The target is an RpiR family transcriptional regulator from Vagococcus.

Target sequence: MMLTFEHSNNLSSLDLTIINYIENNYDKVIYMRVRDLANETYTSPATVLRCIKKLGFANFPEFKAQLQLKKNYKKEHTETAFPFSFQKSFEKDLSTIGNLIEKADITYCLGLGNSQLMATYASNLLTTIGFRSFSTDPVLSSYSLNNKQHPTLSAQDVCLIFSASGESHSIVQLAKDLQETSIVTISISSQEFNSLATYTDYHFNYNSAIERTPHNLDLSSQLPTVYFIETLIQFLMKKKSPQ

Starting minibinder: GIEEMMEEHARRALGGDVSEEFFEHFMTKLRRRFRHVRRLRGISDDSDEELDEAEMADFMEVLQDLVEEFQQ

A model of the two together, with the target as the first chain:
Amino acid sequence: MMLTFEHSNNLSSLDLTIINYIENNYDKVIYMRVRDLANETYTSPATVLRCIKKLGFANFPEFKAQLQLKKNYKKEHTETAFPFSFQKSFEKDLSTIGNLIEKADITYCLGLGNSQLMATYASNLLTTIGFRSFSTDPVLSSYSLNNKQHPTLSAQDVCLIFSASGESHSIVQLAKDLQETSIVTISISSQEFNSLATYTDYHFNYNSAIERTPHNLDLSSQLPTVYFIETLIQFLMKKKSPQ
Amino acid sequence: GIEEMMEEHARRALGGDVSEEFFEHFMTKLRRRFRHVRRLRGISDDSDEELDEAEMADFMEVLQDLVEEFQQ
């Protein structure tokens, strides 16, 4: 994690050397005396103390205490930053599933709770750009997916399955049931490894914390899910109207 | 046949360190992804012929993608 400057006032080249060392050696610096840091940066204790004062800390012990707090805070969660990232292969994987959806007869969008809202958003956008899509409920999905001998689902159909945790029992069971069909299954969840991802053909993972309250409410952010949906729509719009 | 070829390449690519449960899930996903890719190419699911050079290249790409996903 990089150190953020809030009181940067004319940092010298020596100051930048000290700051760079701190940023690359957090784990060591929290155990150092000011002399140790001065030695490692080829400066003096006075220079180090002036540097940390420019950064807004009254003394070296206060500086170290704040480093330890930031390290512990990062380890738990990042409250004000909203970084999310998908897997490294996101663009390639998106192209693959975009091609599958472009060829599909119907694209189903599934989810529970807040993820049901995402499924509805996805199906509405797909429909708006000319693809056959709808969000479905457990009753319709159960009937269609369990009738393997006379499926209403085409072998080319696609299911987008939204679940922030990827551990909802009913959604995981649905994914398992879909493995007995020819339908393409794609999951979108936080965390790289979860039960839902295990049982779908493709999965998209984003880095996000999953929070639950005493009332078992899922308060995890859907911003990565919206980003996925809108990026997929842009890809599909380009395929339908390449001009 | 094709199934034995796919299992051989998967075991070689994953190494010997994976559980049989993990390997079963990996193979299920590999088979399904490859089938979906073949459908995109217009190749019938009913074909039991040996893979040609282009199909083998598609399979190896699917396999490599899956291995990279599980190595993260």

Every structure and binding outcome below is a computer prediction, not a measurement.

The first design was p.Lys29Ile + p.Arg32Gln, both in the binder's second helix. Lys29 had hydrogen-bonded to the backbone of target Ala197, while Arg32 had bonded to the backbone of target Gln179, Thr181 and Ile183 and formed a salt bridge with Asp201. This binder was predicted to bind far less avidly than the incumbent, the best design so far, and had no reliable placement. Isoleucine's side chain cannot donate hydrogen bonds, and glutamine lacks arginine's reach and charge, so either could have been responsible.

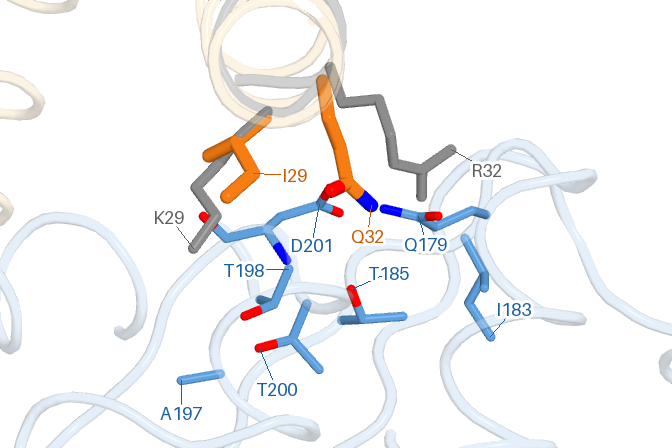
Mutations p.Lys29Ile + p.Arg32Gln overlaid on the earlier pose near target Gln179, Ala197 and Asp201, with old side chains gray, new ones orange and target residues blue. Only one of the repeated predictions is pictured each time, with dashes for its possible hydrogen bonds; the text goes by what most predictions agree on, which may be fewer bonds.

Next came p.Lys29Arg + p.Glu61Ile + p.Gln72Trp. Besides its backbone bond, Lys29 had leaned on target Thr198. Glu61, in the third helix, had paired with target Lys92, and the terminal Gln72 had rested against target Glu192. The modelled grip was much weaker, with no dependable pose. Keeping a positive charge at 29 did not suffice when a salt bridge was removed and bulk added elsewhere.

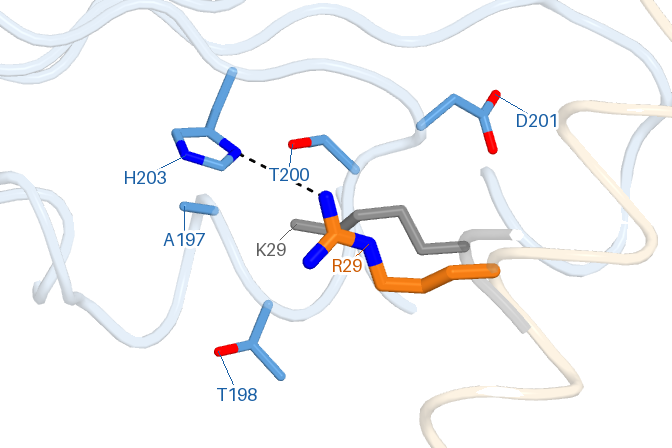
Mutation p.Lys29Arg beside target Ala197, Thr198 and Thr200.

In p.Lys29His + p.Glu69Thr, the same lysine changed along with a third-helix glutamate that had sat near the like charge of target Asp93. Predicted affinity fell sharply. His29 bonded to the backbone of target Thr198 and Thr200 instead of Ala197, Thr69 made no lasting contact, and the binder's Leu40 gained a backbone hydrogen bond to target Lys103. Relieving repulsion should have helped, which casts suspicion on the shorter, mostly neutral histidine.

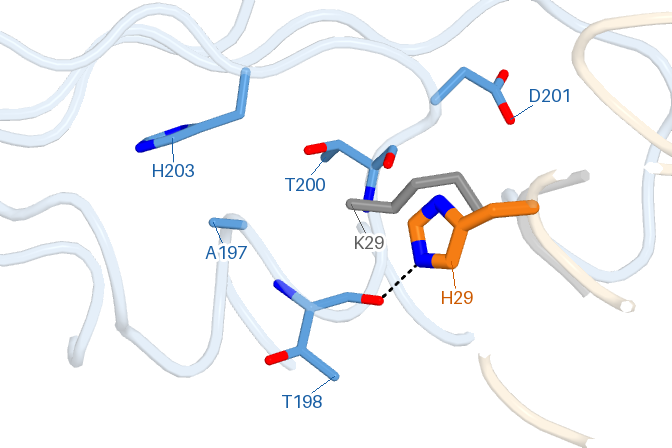
Mutation p.Lys29His near target Ala197, Thr198 and Thr200.

The pair p.Arg35His + p.Asp65Asn replaced a second-helix arginine that had grazed target Thr181 and Ser182, and a third-helix aspartate salt-bridged to target Lys92. The computed result was a looser binder. His35 held no contact, and neutral Asn65 only brushed Lys92. The binder's His36 also let go of target Asp201, and its Arg39 lost a bond to target Ser182, suggesting that the disturbance had spread.

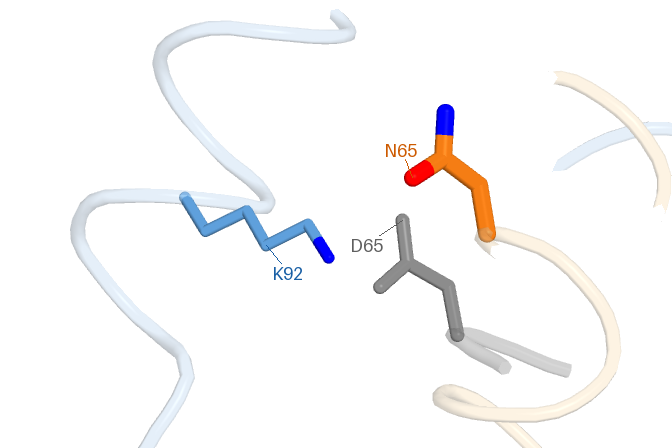
Mutation p.Asp65Asn with target Lys92.

Of the positions in p.Phe22Tyr + p.Leu40Ala + p.Ser44Asp, only Leu40 had consistently met the target, nestling against Asn99, Leu100 and Lys103. This variant was expected to bind far less avidly than the incumbent. None of the new residues held a contact, and the binder's Arg39 lost its bonds to the backbone of target Ala155 and Ser182. Alanine was probably too small to support this end of the second helix.

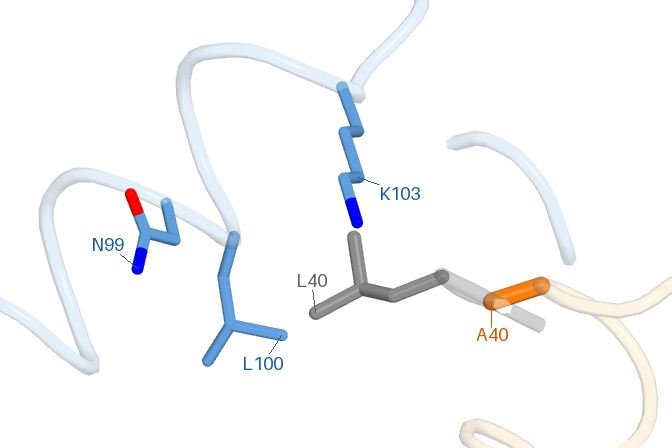
Mutation p.Leu40Ala facing target Asn99, Leu100 and Lys103.

The design p.Arg32His + p.Val37Phe altered the arginine bridging the target's backbone and Asp201, plus a second-helix valine with no regular target contact. Its predicted hold was much poorer, and its position uncertain. Histidine, like glutamine earlier, could hardly have reproduced arginine's fan of hydrogen bonds, though the bulky phenylalanine may also have interfered.

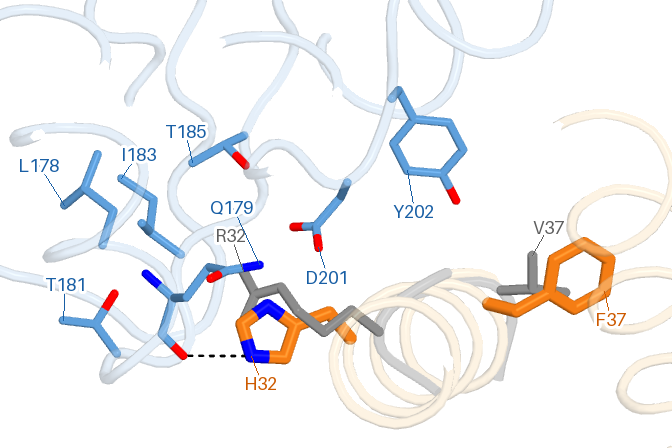
Mutations p.Arg32His + p.Val37Phe near target Gln179, Thr181, Ile183 and Asp201.

With p.His25Ser + p.Arg33Tyr + p.Asp65Phe, three interface residues changed. In the second helix, His25 had lain against target Thr198 and Tyr199, and Arg33 had bonded to the backbone of target Asp201 while lying along Tyr202. Asp65 had paired with target Lys92. Computed affinity dropped steeply, and no convincing complex emerged. Reduced packing, a missing arginine and a broken salt bridge were all plausible causes.

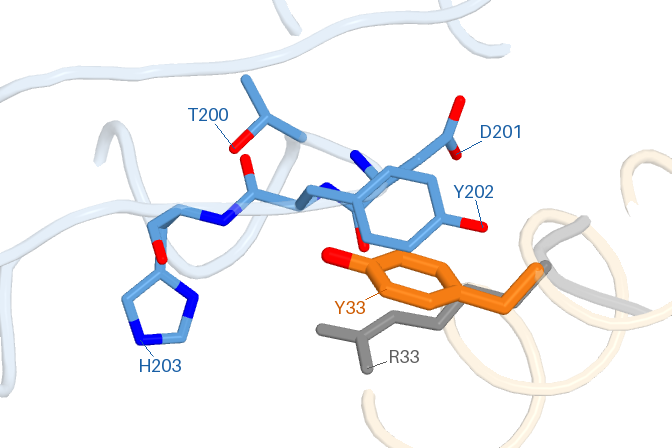
Mutation p.Arg33Tyr overlaid on the earlier pose beside target Asp201 and Tyr202.

The combination p.His25Phe + p.Leu40Pro + p.Phe70Met revisited the histidine by target Tyr199 and the leucine by target Leu100, and replaced a third-helix phenylalanine that had skimmed target Phe193. The prediction was a far looser binder without a trustworthy pose. Proline was the likeliest culprit, since it lacks the backbone hydrogen that helices rely on.

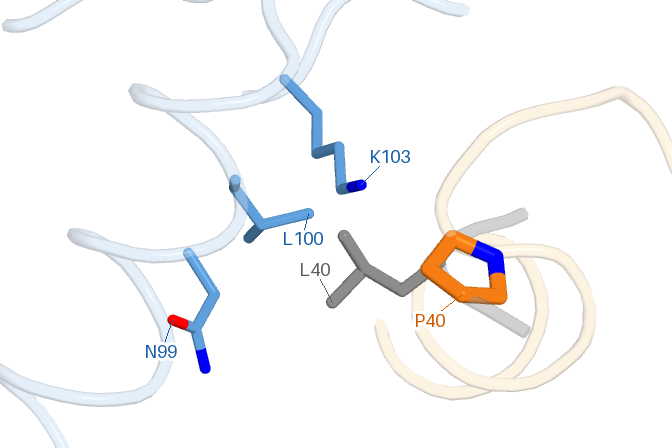
Mutation p.Leu40Pro overlaid on the earlier pose near target Asn99, Leu100 and Lys103.

Then came p.His36Asn + p.Glu69Val. His36, in the second helix, had touched target Val184 and hydrogen-bonded to Asp201, while Glu69 had sat near target Asp93. This binder was predicted to bind more avidly and became the incumbent, carrying both mutations forward. Asn36 kept the Val184 contact and the Asp201 bond, adding a contact with target Leu100 and a bond to Tyr202. The binder's Arg35 now leaned on target Ser182 and salt-bridged to Asp201. Val69 lightly touched target Glu192, Phe193 and His203. The compact amide may have seated the helix better while valine removed a repulsion, but their shares could not be separated.

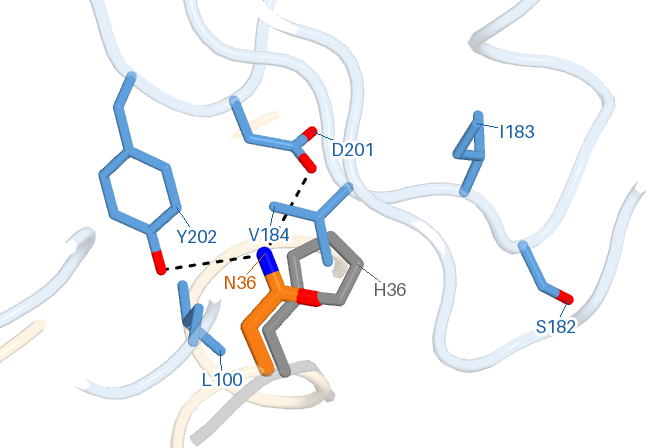
Mutation p.His36Asn among target Leu100, Val184, Asp201 and Tyr202.

On that background, p.His25Gln + p.Leu51Phe + p.Val62Ile changed the histidine against target Thr198 and Tyr199, plus two residues without lasting target contacts. The modelled grip was about as tight, and the incumbent stayed. Gln25 preserved both contacts and bonded to the Thr198 backbone. A similarly sized polar residue seemed acceptable here, although the extra bond brought no evident gain.

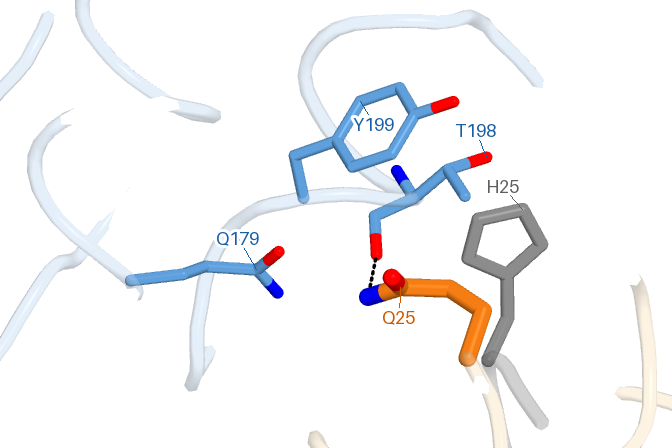
Mutation p.His25Gln beside target Thr198 and Tyr199.

In p.Arg35Glu + p.Asp65His + p.Gln72Asn, Arg35 had been paired with target Asp201 and Asp65 with target Lys92, while Gln72 had just reached target Glu192. Predicted affinity was greatly diminished. The binder shifted, leaving Glu35 and Asn72 without steady partners and His65 grazing target Gln179 and Glu180. The binder's Asn36 and Arg39 lost contacts too. Removing two salt bridges and putting an acid near Asp201 probably dislodged the helix.

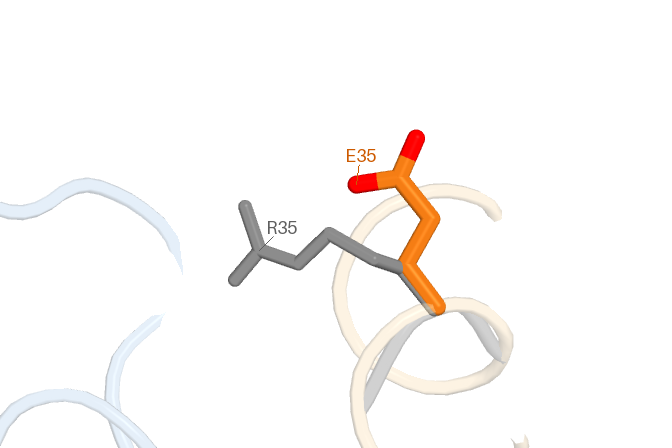
Mutation p.Arg35Glu, with the old binder overlaid on the new pose and no target residue close enough to draw.

Next was p.Lys29His + p.Arg33Ile + p.Val69Asn. In the incumbent, Lys29 had bonded to the backbone of target Ala197 and Thr200, Arg33 had bonded to that of Asp201, and Val69 had made only glancing contacts. The computed binder was much looser and could not be placed with confidence. Shortening both basic side chains plausibly put those backbone bonds out of reach.

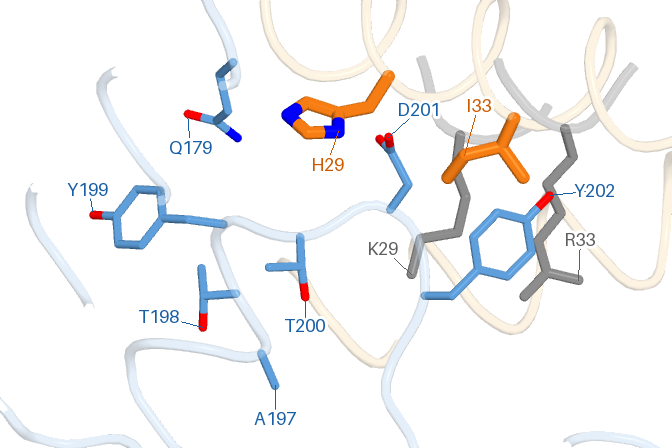
Mutations p.Lys29His + p.Arg33Ile near target Ala197, Thr200 and Asp201.

The design p.Lys29Trp + p.Arg33Glu + p.Arg39His changed those two basic residues again, along with Arg39, which had bonded to the backbone of target Ala155 and Ser182. It was expected to bind far less avidly, and no reliable pose was found. Three long hydrogen-bond donors had gone at once, and Glu33 may also have repelled target Asp201.

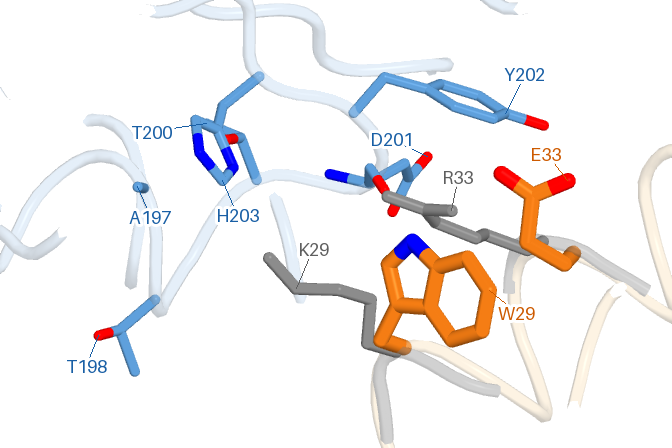
Mutations p.Lys29Trp + p.Arg33Glu overlaid on the earlier pose near target Ala197, Asp201 and Tyr202.

The mutations p.Arg12Ala + p.Asp17Gly fell in the binder's first helix and the following loop, where neither residue had regularly touched the target. The predicted grip was essentially unchanged, so the incumbent remained. The replacements made no steady contacts either, suggesting that these positions contributed little to recognition.

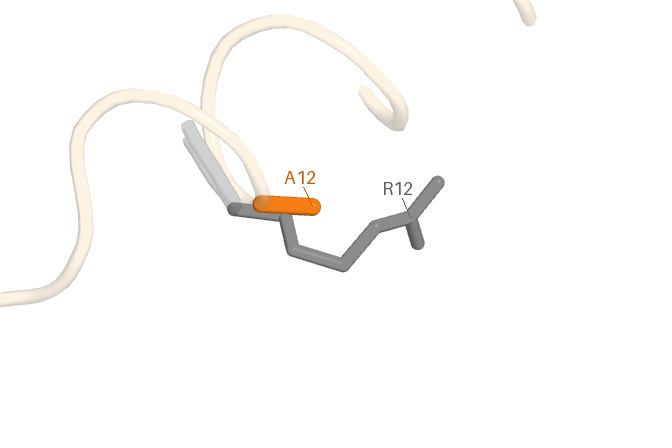
Mutation p.Arg12Ala, with no target residue close enough to draw.

In p.Leu40Ile + p.Met60Arg + p.Leu66Val, Leu40 had rested against target Asn99, Leu100 and Lys103, while the two third-helix residues had no stable target contacts. Computed affinity improved, and all three mutations passed into the new incumbent. Ile40 kept Asn99 and Leu100 but not Lys103, and Arg60 and Val66 stayed off the interface. The binder's Gln72 gained a contact with target Phe193, whereas Asn36 lost its bond to target Tyr202 and Arg39 its packing against target Ala155. Isoleucine preserved hydrophobic bulk, but these mixed changes did not explain the gain.

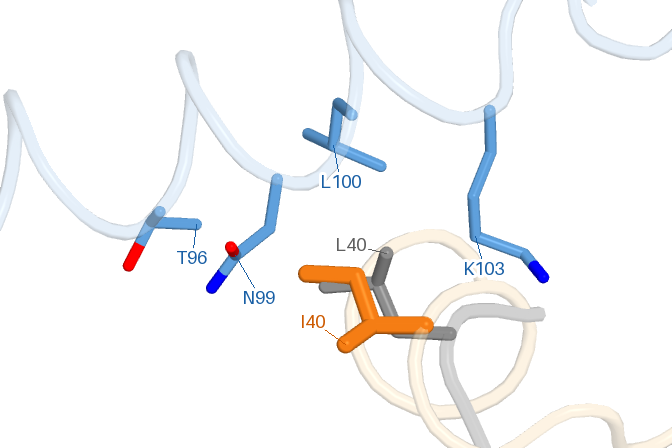
Mutation p.Leu40Ile beside target Asn99, Leu100 and Lys103.

The pair p.Thr28Ser + p.Arg33Leu changed a second-helix threonine that had brushed target Gln179, and the arginine engaging target Asp201 and Tyr202. The prediction was much looser binding, with no credible placement. Because the threonine change was modest, the likelier cause was leucine's inability to replace arginine's hydrogen bond.

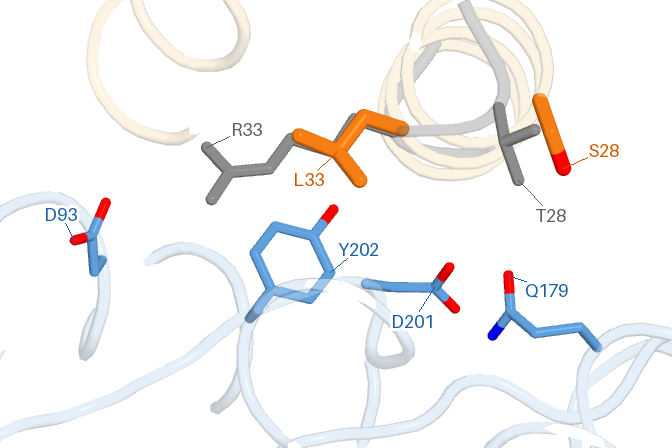
Mutations p.Thr28Ser + p.Arg33Leu near target Gln179, Asp201 and Tyr202.

The design p.His25Gln + p.Asn36His changed the histidine against target Thr198 and Tyr199, and reverted the asparagine that had touched target Leu100, Val184 and Tyr202 and bonded to Asp201. It was predicted to bind less avidly than the incumbent. Gln25 touched only Thr198, His36 engaged only Val184 and Asp201, and the binder's Arg35 lost its salt bridge. Since Gln25 had been tolerated before, this pointed toward asparagine as the better fit at 36, without isolating it.

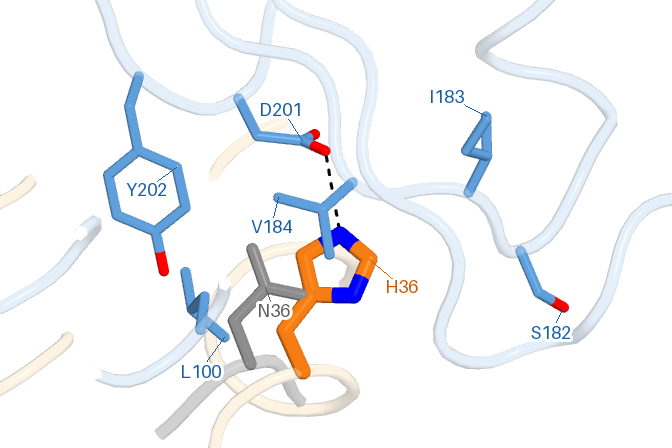
Mutation p.Asn36His among target Leu100, Val184, Asp201 and Tyr202.

The mutations p.Glu3Asp + p.Ser44Pro lay in the first helix and a loop, at positions with no consistent target contact. The modelled grip was about the same, and the incumbent stood. Neither new residue engaged the target, and proline was presumably easier to accommodate in a loop than in the binding helix.

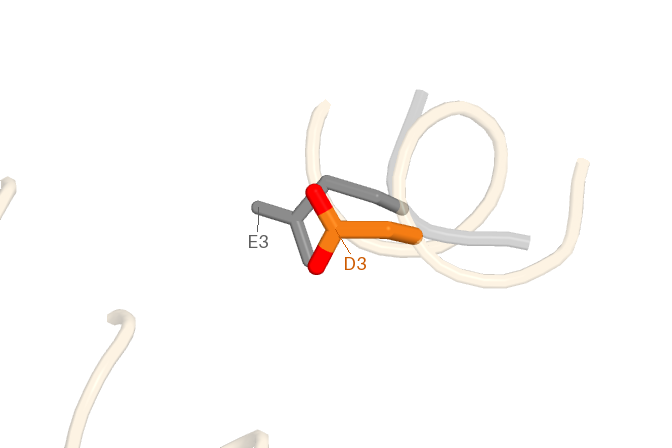
Mutation p.Glu3Asp, with no target residue close enough to draw.

The best design overall carried p.His36Asn + p.Leu40Ile + p.Met60Arg + p.Leu66Val + p.Glu69Val. It had a confidently modelled interface and was predicted to bind far more tightly than the starting binder.

Final sequence: GIEEMMEEHARRALGGDVSEEFFEHFMTKLRRRFRNVRRIRGISDDSDEELDEAEMADFREVLQDVVEVFQQ

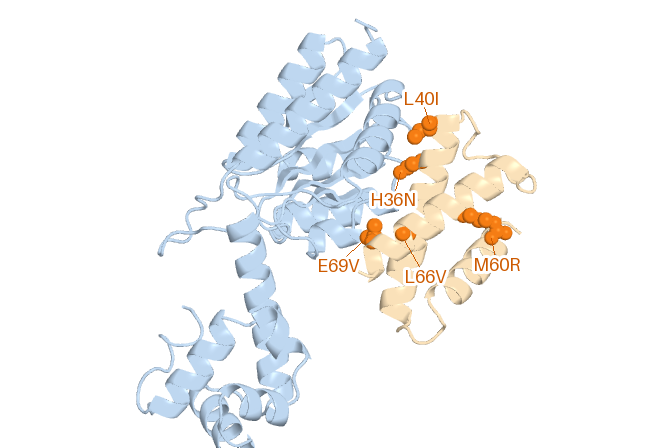
The final complex, with the target pale blue, the binder pale orange and side chains that differ from the start shown as orange spheres.

For this target, the predictions favored a second helix lined with long, basic side chains. The binder's Lys29, Arg32, Arg33 and Arg39 hydrogen-bonded to the target's backbone, while Arg32 and Arg35 paired with target Asp201. Among them, the preferred residues were a compact amide at 36, a leucine-sized hydrophobe at 40 against target Asn99 and Leu100, and histidine or possibly glutamine at 25 against target Thr198 and Tyr199. In the third helix, the predictions favored acids at 61 and 65 for target Lys92, and valine at 69, which avoids a like charge near target Asp93.

Every design that replaced one of the second helix's basic interface residues was predicted to bind worse, even with arginine in place of Lys29. The same held for alanine or proline at 40 and for removing either acid facing target Lys92. Because mutations always came in groups, these patterns are firmer guides than the verdict on any single substitution.